# Tuning a nanobody against arginyl-tRNA synthetase

The target is arginyl-tRNA synthetase from Flavobacteriales.

Target sequence: MIKNLSYNSKKINALLLELAGRPFSFIERLKLGGIGSNKLVIADASKEIVELLRLDNNVNYCNIEIRKNGLIIRFRSLLETYGLIIPYYKLIIYKGESNIYSLYKDTSYIKFFVDNKSTSLFMKKIIRLKTDYLNKTGLN

Starting nanobody, numbered sequentially along the chain: EVQLQASGGGLVQAGGSLRLSCAASRSSDGPFFMGWYRQAPGKQRELVASITWNGYTYYPDSVKGRFAISRDNAENTVYLQMNSLKPEDTAVYYCNTDLSGDLSFWGQGTQVTVSS

Predicted starting complex, target first:
């Protein structure tokens, strides 16, 4: 589910809370070593996302915010910010060839390059958070 | 689904050059991602170049500086310029738009043979 996140609203914040959970506290963010990825170059994406990405003339970037129960992948189209919101129990992570990762929620996905160690460690953090969430909730 | 056919391979001496091409079907929207891949006998397939619709290029270290990918969006065609070829570049070369492996059709590749 792709949502326009350009304008902070009570409805958008409630949706993020429902699907990804609350943001991490300051103490939790310190323990995690950060909760956001660097800019990631988008390699490919599902059709509805690609239709938005083609509207820009420049290289397409995304970033990932982790939360307690899921993550948010943000990207821009024209002057607006869109997000793919993925609860951990729906998150499928695939590491493809040549440092390309894919994150899926059902049929929606974004593929991006992971070409440095800092970002590779961030991906491992996501995998750990998903595993811990599924173990605690029994949804393995 | 986009159908792709790689062409332009052949026999070349070490140090030589080849230019491969890959044409996609005549859709008004060409593929967002295009990758060039190769597979030598007994080895796993590897990505050797990729390009996005908006011009971002990627190369692994094994070919960086020697290979150059480009695309002609008007012709829905992607090219791989291979320079300073080495015998270890000998492989069947493929183009593909999707690394998921789910619905991708790899088709026939084009043989590149680099003699010493």
């Amino acid at each position: 589910m792709i949502k326009n996140l350009s304008y902070n609203s009570k409805k958008i914040n409630a949706l993020l809370l429902e699907l990804a959970g609350r943001p991490f506290s300051f103490i939790e963010r310190l323990k995690l070593g950060g909760i956001g990825s660097n800019k990631l170059v988008i390699a490919d994406a599902s059709k509805e996302i690609v239709e938005l990405l083609r509207l820009d003339n420049n290289v397409n970037y995304c970033n990932i915010e982790i939360r307690k129960n899921g993550l948010i992948i943000r990207f821009r189209s024209l002057l607006e910010t869109y997000g793919l919101i993925i609860p951990y129990y729906k998150l499928i992570i695939y590491k493809g060839e040549s440092n390309i990762y894919s994150l899926y929620k059902d049929t929606s996905y974004i593929k991006f390059f992971v070409d440095n160690k800092s970002t590779s460690l961030f991906m491992k953090k996501i995998i750990r958070l998903k595993t811990d969430y599924l173990n605690k909730t029994g949804l393995n | 689904e986009v159908q792709l056919q790689a062409s332009g391979g052949g026999l070349v001496q070490a140090g030589g050059s080849l230019r491969l091409s890959c044409a996609a079907s005549r859709s008004s929207d060409g593929p967002f991602f295009m990758g060039w891949y190769r597979q030598a006998p007994g080895k796993q397939r590897e990505l050797v170049a990729s390009i996005t619709w908006n011009g971002y290029t990627y190369y692994p270290d094994s070919v960086k500086g020697r290979f150059a990918i480009s695309r002609d969006n008007a012709e829905n065609t992607v090219y791989l310029q291979m320079n300073s070829l080495k015998p270890e570049d000998t492989a069947v070369y493929y183009c593909n738009t999707d690394l998921s492996g789910d619905l991708s059709f790899w088709g026939q590749g084009t043989q590149v043979t680099v003699s010493s």

All structures and binding changes here are computed predictions, not measurements.

## 1. Phe32→Ile/Tyr56→Val/Tyr58→Thr/Leu99→Ile

Problem: Is Phe32→Ile/Tyr56→Val/Tyr58→Thr/Leu99→Ile a predicted gain-of-binding candidate?

Solution: No, it is predicted to lose much binding relative to the template, the best design so far. In the template, CDR1's Phe32 rests against target Ala43, Asp44, Val50 and Leu53. CDR2's Tyr56 covers target Val41, Val59 and Phe113, Tyr58 also meets Phe113, and CDR3's Leu99 meets target Ile100. The candidate finds no reliable placement, perhaps because short, branched side chains cannot fill in for broad rings.

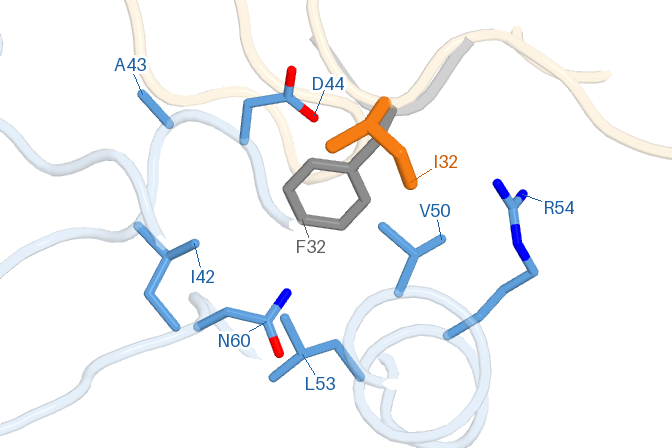
Phe32→Ile beside target Ala43, Asp44, Val50 and Leu53, with the old side chain gray, the new one orange and the target blue. Only one of the repeated predictions is pictured each time, with dashes for its possible hydrogen bonds; the discussion ignores those that don't recur across predictions.

## 2. Asp29→Gln/Pro31→Asn/Tyr58→Phe/Leu99→Tyr

Problem: How does predicted binding shift, if at all, with Asp29→Gln/Pro31→Asn/Tyr58→Phe/Leu99→Tyr?

Solution: It shifts sharply downward, and the docking becomes uncertain. Asp29 and Pro31 in CDR1 only graze target Arg54, but the substitutions remove a complementary charge and a backbone constraint. Position 58 loses a hydroxyl near target Phe113, while 99 gains bulk near target Ile100. Their effects cannot be separated here.

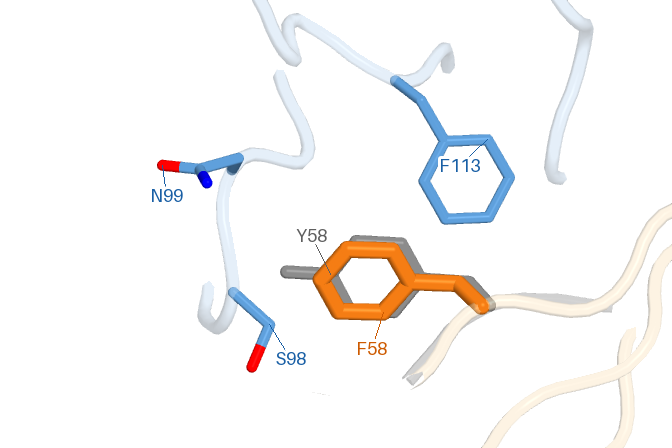
Tyr58→Phe near target Ser98, Asn99 and Phe113.

## 3. Asp29→Thr/Phe33→Gly/Tyr56→Glu

Problem: If we swap in Asp29→Thr/Phe33→Gly/Tyr56→Glu, is the binder expected to hold the target differently?

Solution: Yes, its predicted hold is far weaker, with no dependable pose. Glycine removes the CDR1 ring lying against target Ala43, Asp44 and Ile100. Glutamate brings charge to Tyr56's hydrophobic patch, and threonine removes an acid near target Arg54. Lost nonpolar packing is a plausible cause.

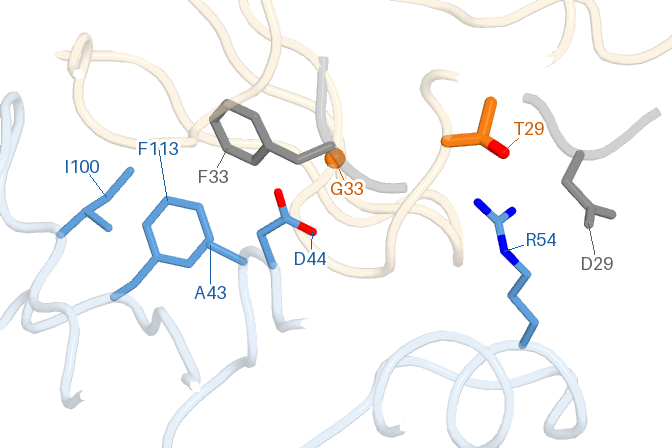
Asp29→Thr/Phe33→Gly with target Ala43, Asp44, Arg54 and Ile100.

## 4. Pro31→Gln/Thr52→Met/Ser100→Met

Problem: Should Pro31→Gln/Thr52→Met/Ser100→Met count as a predicted gain in binding?

Solution: No, the predicted loss is large. The original residues only skim the target: Pro31 at Arg54, CDR2's Thr52 at Ile42 and Ala43, and CDR3's Ser100 at Tyr94, Tyr104 and Lys111. Such light contacts do not explain why the candidate fails to settle, though longer side chains might crowd the loops.

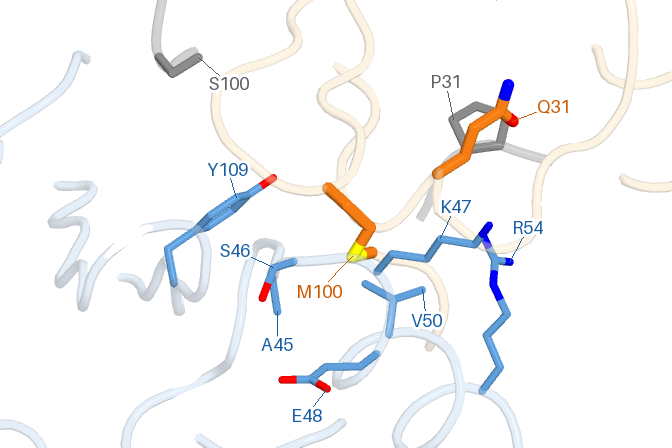
Pro31→Gln/Ser100→Met with target Lys47, Val50, Arg54 and Tyr109.

## 5. Leu99→Tyr

Problem: Which way, if any, does Leu99→Tyr move predicted binding?

Solution: It moves downward, and the pose is unresolved. Leucine offers target Ile100 a compact, nonpolar partner, and the larger, stiffer tyrosine may fit this part of CDR3 less well. This substitution could account for some of candidate 2's loss.

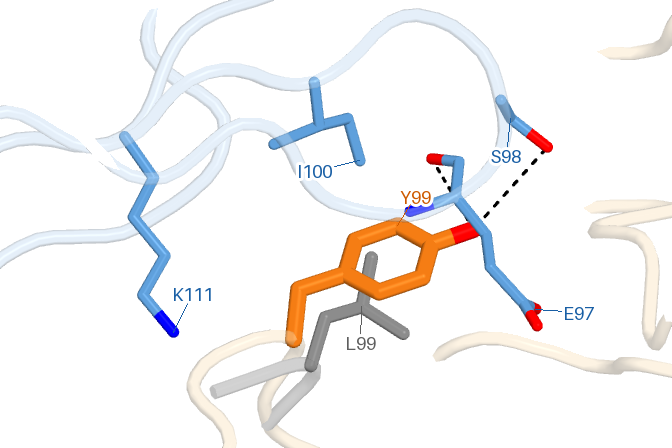
Leu99→Tyr near target Glu97, Ser98, Ile100 and Lys111.

## 6. Phe33→Leu/Tyr58→Phe/Ser100→Gly

Problem: With Phe33→Leu/Tyr58→Phe/Ser100→Gly, does the modelled grip change?

Solution: Yes, it is predicted to hold on better, and this candidate becomes the template. Leu33 keeps target Ala43 but gives up Asp44 and Ile100. Phe58 only brushes target Asn99, and Gly100 lies lightly against target Tyr104 and Lys111. Meanwhile, the binder's Asp98 no longer sits close to the like-charged target Asp44, and it pairs with target Lys111. That relief may outweigh the lost packing, though no single substitution can be credited.

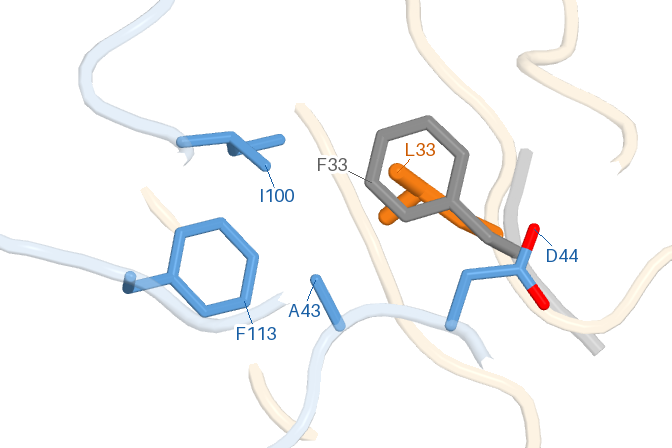
Phe33→Leu beside target Ala43, Asp44, Ile100 and Phe113.

## 7. Asn54→Leu

Problem: Is Asn54→Leu expected to gain binding?

Solution: No, it is predicted to lose a great deal. In CDR2, Asn54 hydrogen-bonds to the backbone of target Asp56 and Asn58 and to target Asn60. Leucine is similar in size, but its side chain cannot form these bonds. The candidate has no trustworthy pose, suggesting that the amide anchors the binder to this polar loop.

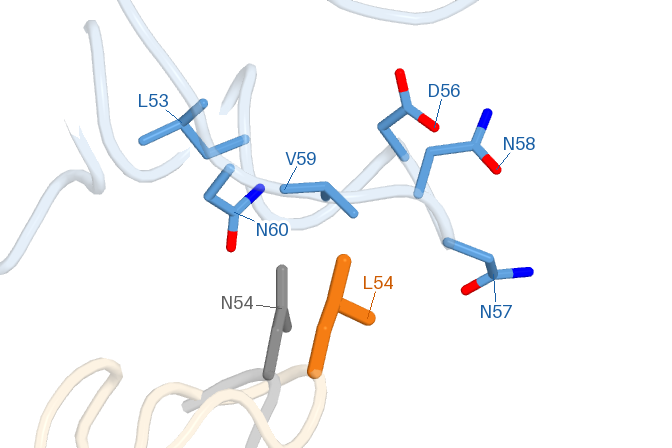
Asn54→Leu at the target loop containing Asp56, Asn57, Asn58 and Asn60.

## 8. Pro31→Phe/Ser50→Ala/Leu99→Phe/Gly100→Asp

Problem: What happens to predicted binding with Pro31→Phe/Ser50→Ala/Leu99→Phe/Gly100→Asp?

Solution: It falls, and the placement is unclear. Pro31, CDR2's Ser50 and Gly100 make only glancing contacts, and Leu99 has no consistent partner in this template. The contacts therefore offer little explanation. Replacing proline and glycine could alter the loops' preferred shapes.

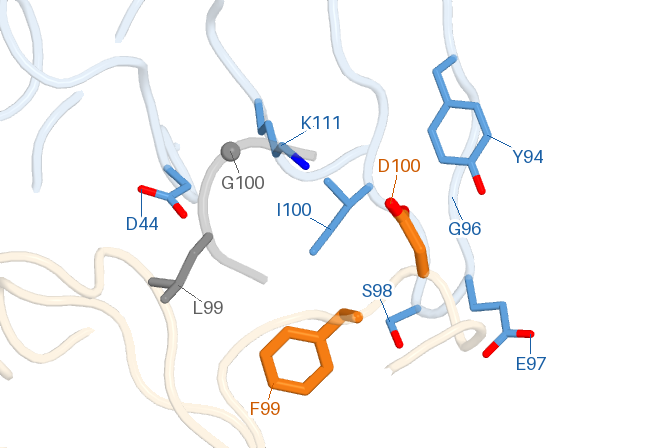
Leu99→Phe/Gly100→Asp near target Asp44, Glu97, Ile100 and Lys111.

## 9. Asn54→Tyr/Asp98→Ser/Gly101→Leu

Problem: If we introduce Asn54→Tyr/Asp98→Ser/Gly101→Leu, is the predicted hold any different?

Solution: Yes, it weakens, with no clear docking. Tyrosine replaces the amide that bonds to the target's polar loop, and serine cannot keep Asp98's salt bridge to target Lys111. Leucine adds bulk where CDR3's Gly101 skims target Tyr104 and Lys111. The loss fits candidate 7, although all three substitutions may contribute.

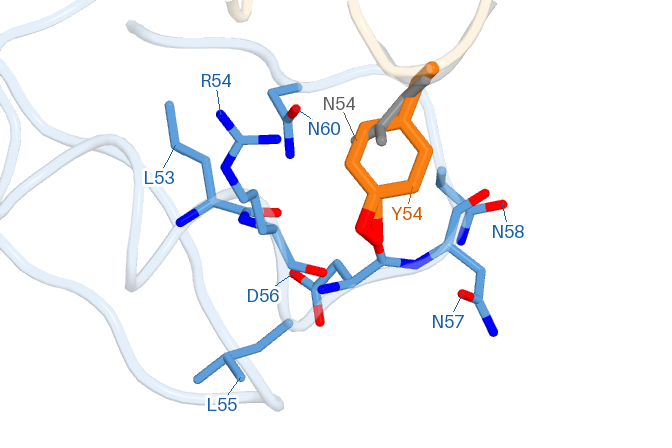
Asn54→Tyr beside target Asp56, Asn57, Asn58 and Asn60.

## 10. Gly30→Ser/Leu33→Phe/Leu99→Tyr

Problem: Does Gly30→Ser/Leu33→Phe/Leu99→Tyr qualify as a predicted gain-of-binding candidate?

Solution: No, predicted binding drops steeply and no convincing pose emerges. Gly30 hydrogen-bonds through its backbone to target Arg54, and adding a side chain might disturb that geometry. Phe33 restores the starting ring near target Ala43, while Tyr99 repeats a substitution that was unfavorable alone.

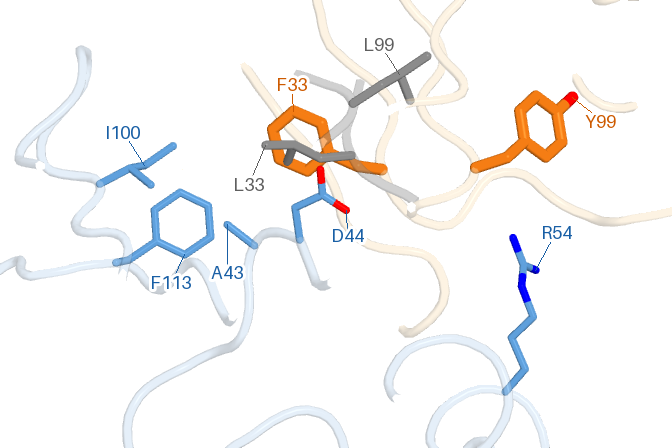
Leu33→Phe/Leu99→Tyr with target Ala43, Asp44, Arg54 and Ile100.

## 11. Gly100→Val

Problem: Does predicted binding shift with Gly100→Val?

Solution: It stays about the same, so the template keeps glycine. Gly100 only grazes target Tyr104 and Lys111, and valine makes no lasting contact. The position apparently has room for a small branched side chain but offers it nothing to grip.

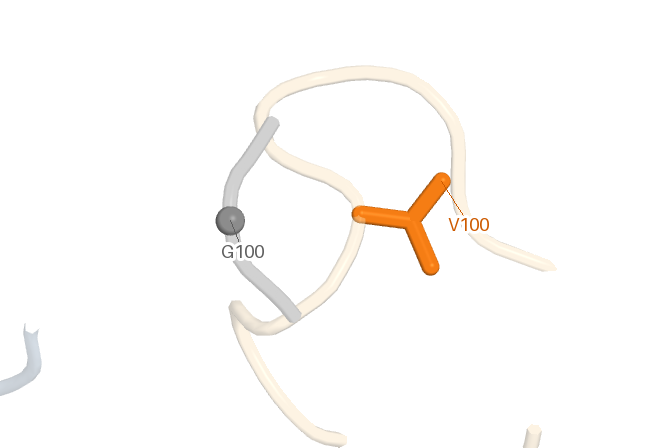
Gly100→Val, with no target residue close enough to be drawn.

## 12. Thr52→Leu/Asn54→Leu/Leu99→Glu

Problem: Is the binder expected to hold on differently with Thr52→Leu/Asn54→Leu/Leu99→Glu?

Solution: Yes, it is predicted to lose much of its hold, and its position is uncertain. Thr52 now sits against target Phe113, where leucine may be too large, and Glu99 adds charge at a position with no stable partner. Losing Asn54's hydrogen bonds could be enough, given candidate 7.

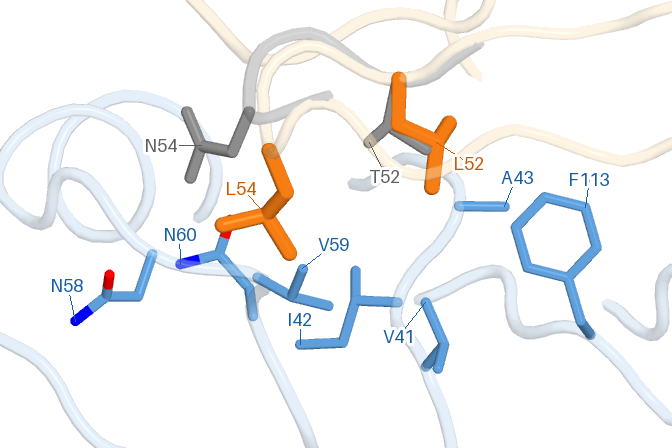
Thr52→Leu/Asn54→Leu near target Ile42, Asn58, Asn60 and Phe113.

## 13. Leu103→Gln

Problem: Should Leu103→Gln be considered a predicted gain-of-binding candidate?

Solution: Yes, it gains predicted binding and becomes the template. Neither side chain at this CDR3 position makes consistent contact with the target. Elsewhere, Phe58 settles against target Asn99, while Asn54 loses its bond to the backbone of target Asp56. The contacts do not clearly explain the gain, which may arise indirectly through CDR3's shape.

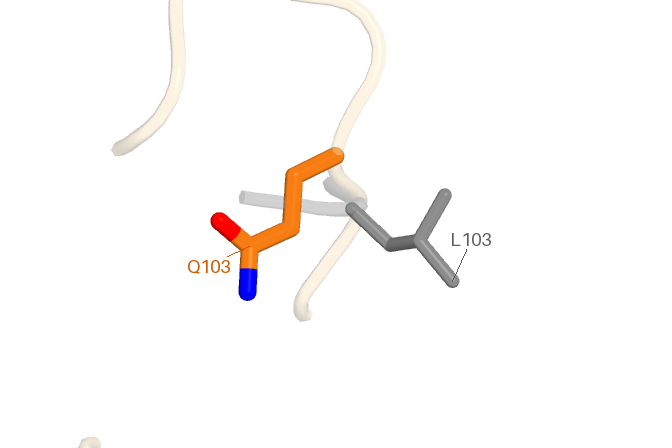
Leu103→Gln, with no target residue near enough to show.

## 14. Leu33→Phe/Trp53→Tyr/Phe58→Tyr/Asp98→Arg

Problem: How does modelled binding respond to Leu33→Phe/Trp53→Tyr/Phe58→Tyr/Asp98→Arg?

Solution: It shifts far downward, without a credible pose. Two substitutions restore starting residues, where Leu33 now meets target Ala43 and Asp44 and Phe58 meets target Asn99 and Phe113. Tyr53 shrinks the CDR2 ring lying against target Arg54, and Arg98 reverses the charge paired with target Lys111. The loss cannot be assigned to any one of them.

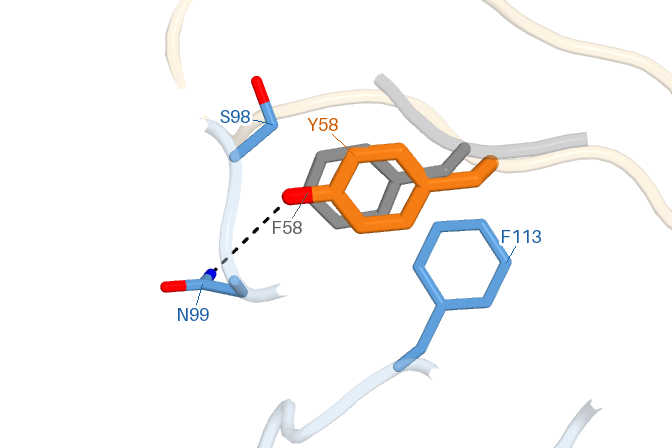
Phe58→Tyr beside target Ser98, Asn99 and Phe113.

## 15. Leu33→Asp/Leu99→Phe/Gly101→Asp

Problem: If we swap in Leu33→Asp/Leu99→Phe/Gly101→Asp, does the predicted grip change?

Solution: Yes, it loosens greatly, leaving the docking in doubt. Asp33 puts an acid where leucine lies against target Ala43 and Asp44, probably trading packing for repulsion. Phe99 and Asp101 also enlarge CDR3 residues that only brush the target around Lys111.

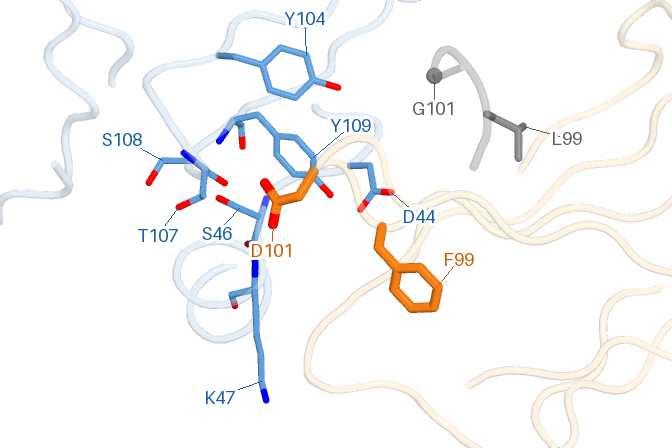
Leu99→Phe/Gly101→Asp near target Asp44, Lys47, Tyr104 and Tyr109.

## 16. Asp29→Glu/Trp53→Leu/Asp98→Arg/Ser104→Glu

Problem: Is Asp29→Glu/Trp53→Leu/Asp98→Arg/Ser104→Glu predicted to gain binding?

Solution: Yes, it gains predicted binding in a shifted pose and becomes the template. The longer Glu29 forms a salt bridge with target Arg54, and Arg98 lies against target Asp44 and bridges to it. Each also approaches a like charge, target Glu51 and Lys111 respectively. The binder's Leu53 still rests on Arg54, while CDR3's Glu104 has no regular partner.

As the pose moves, Phe32 trades target Ala43 for Arg54, Ser50 meets target Phe113, and Asn54 regains its bond to target Asp56. Leu33 leaves target Asp44, and Thr52 leaves target Ala43. The new charge pairs plausibly help, but Arg98 also appears in candidate 14, so it does not guarantee a gain.

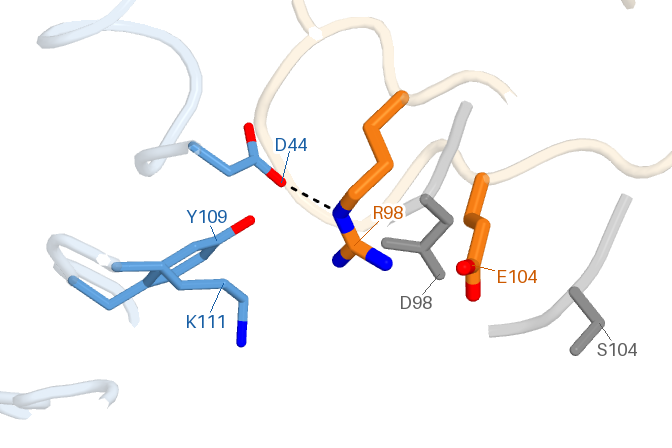
Asp98→Arg/Ser104→Glu with target Asp44, Tyr109 and Lys111.

## 17. Pro31→Val/Tyr56→Asp/Phe58→Leu/Gly100→Asn

Problem: Where does Pro31→Val/Tyr56→Asp/Phe58→Leu/Gly100→Asn take predicted binding?

Solution: It goes sharply downward, with no settled placement. Aspartate replaces the ring covering target Val41, Val59 and Phe113, and leucine replaces the ring against target Ser98, Asn99 and Phe113. Pro31 and Gly100 touch the target only lightly. As in candidates 1 and 3, uncovering Tyr56's hydrophobic patch is a likely contributor.

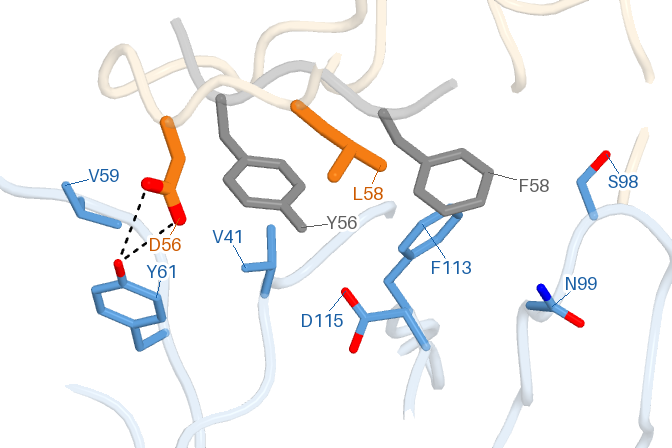
Tyr56→Asp/Phe58→Leu beside target Val41, Val59, Asn99 and Phe113.

## What this target favors

The best design is candidate 16, which carries Asp29→Glu/Phe33→Leu/Trp53→Leu/Tyr58→Phe/Asp98→Arg/Ser100→Gly/Leu103→Gln/Ser104→Glu. Its predicted binding is far better than the starting design's, though its modelled interface is only moderately certain.

Final sequence: EVQLQASGGGLVQAGGSLRLSCAASRSSEGPFLMGWYRQAPGKQRELVASITLNGYTFYPDSVKGRFAISRDNAENTVYLQMNSLKPEDTAVYYCNTRLGGDQEFWGQGTQVTVSS

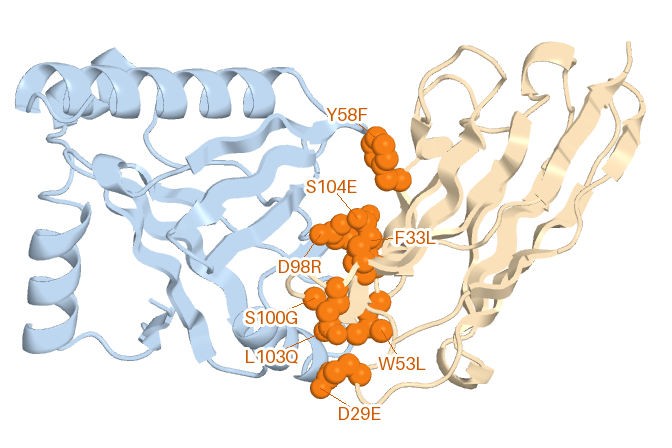
The final complex, with the target pale blue, the binder pale orange and side chains that differ from the start as orange spheres.

The predictions favor an amide at binder position 54 for the target's Asp56–Asn58 loop, and aromatic rings at 56 and 58 around target Phe113. Phe32 covers target Asp44, Val50, Leu53 and Arg54, while leucines at 33 and 53 meet target Ala43 and Arg54 respectively. The best pose also pairs an acid at 29 with target Arg54 and a base at 98 with target Asp44. Of these choices, only Asn54 is tested alone.

Backbone contacts matter to the modelled pose too: Gly30 and Leu99 bond to target Arg54, and Gly101 to target Ala45 and Tyr109. Away from the interface, glutamine is favored over leucine at 103.

The predictions argue against leucine at 54 and tyrosine at 99. With less certainty, because the substitutions come in groups, they also argue against acids at 33 or 56, shrinking the rings at 32, 56 or 58, and replacing Gly30, Pro31 or Gly101.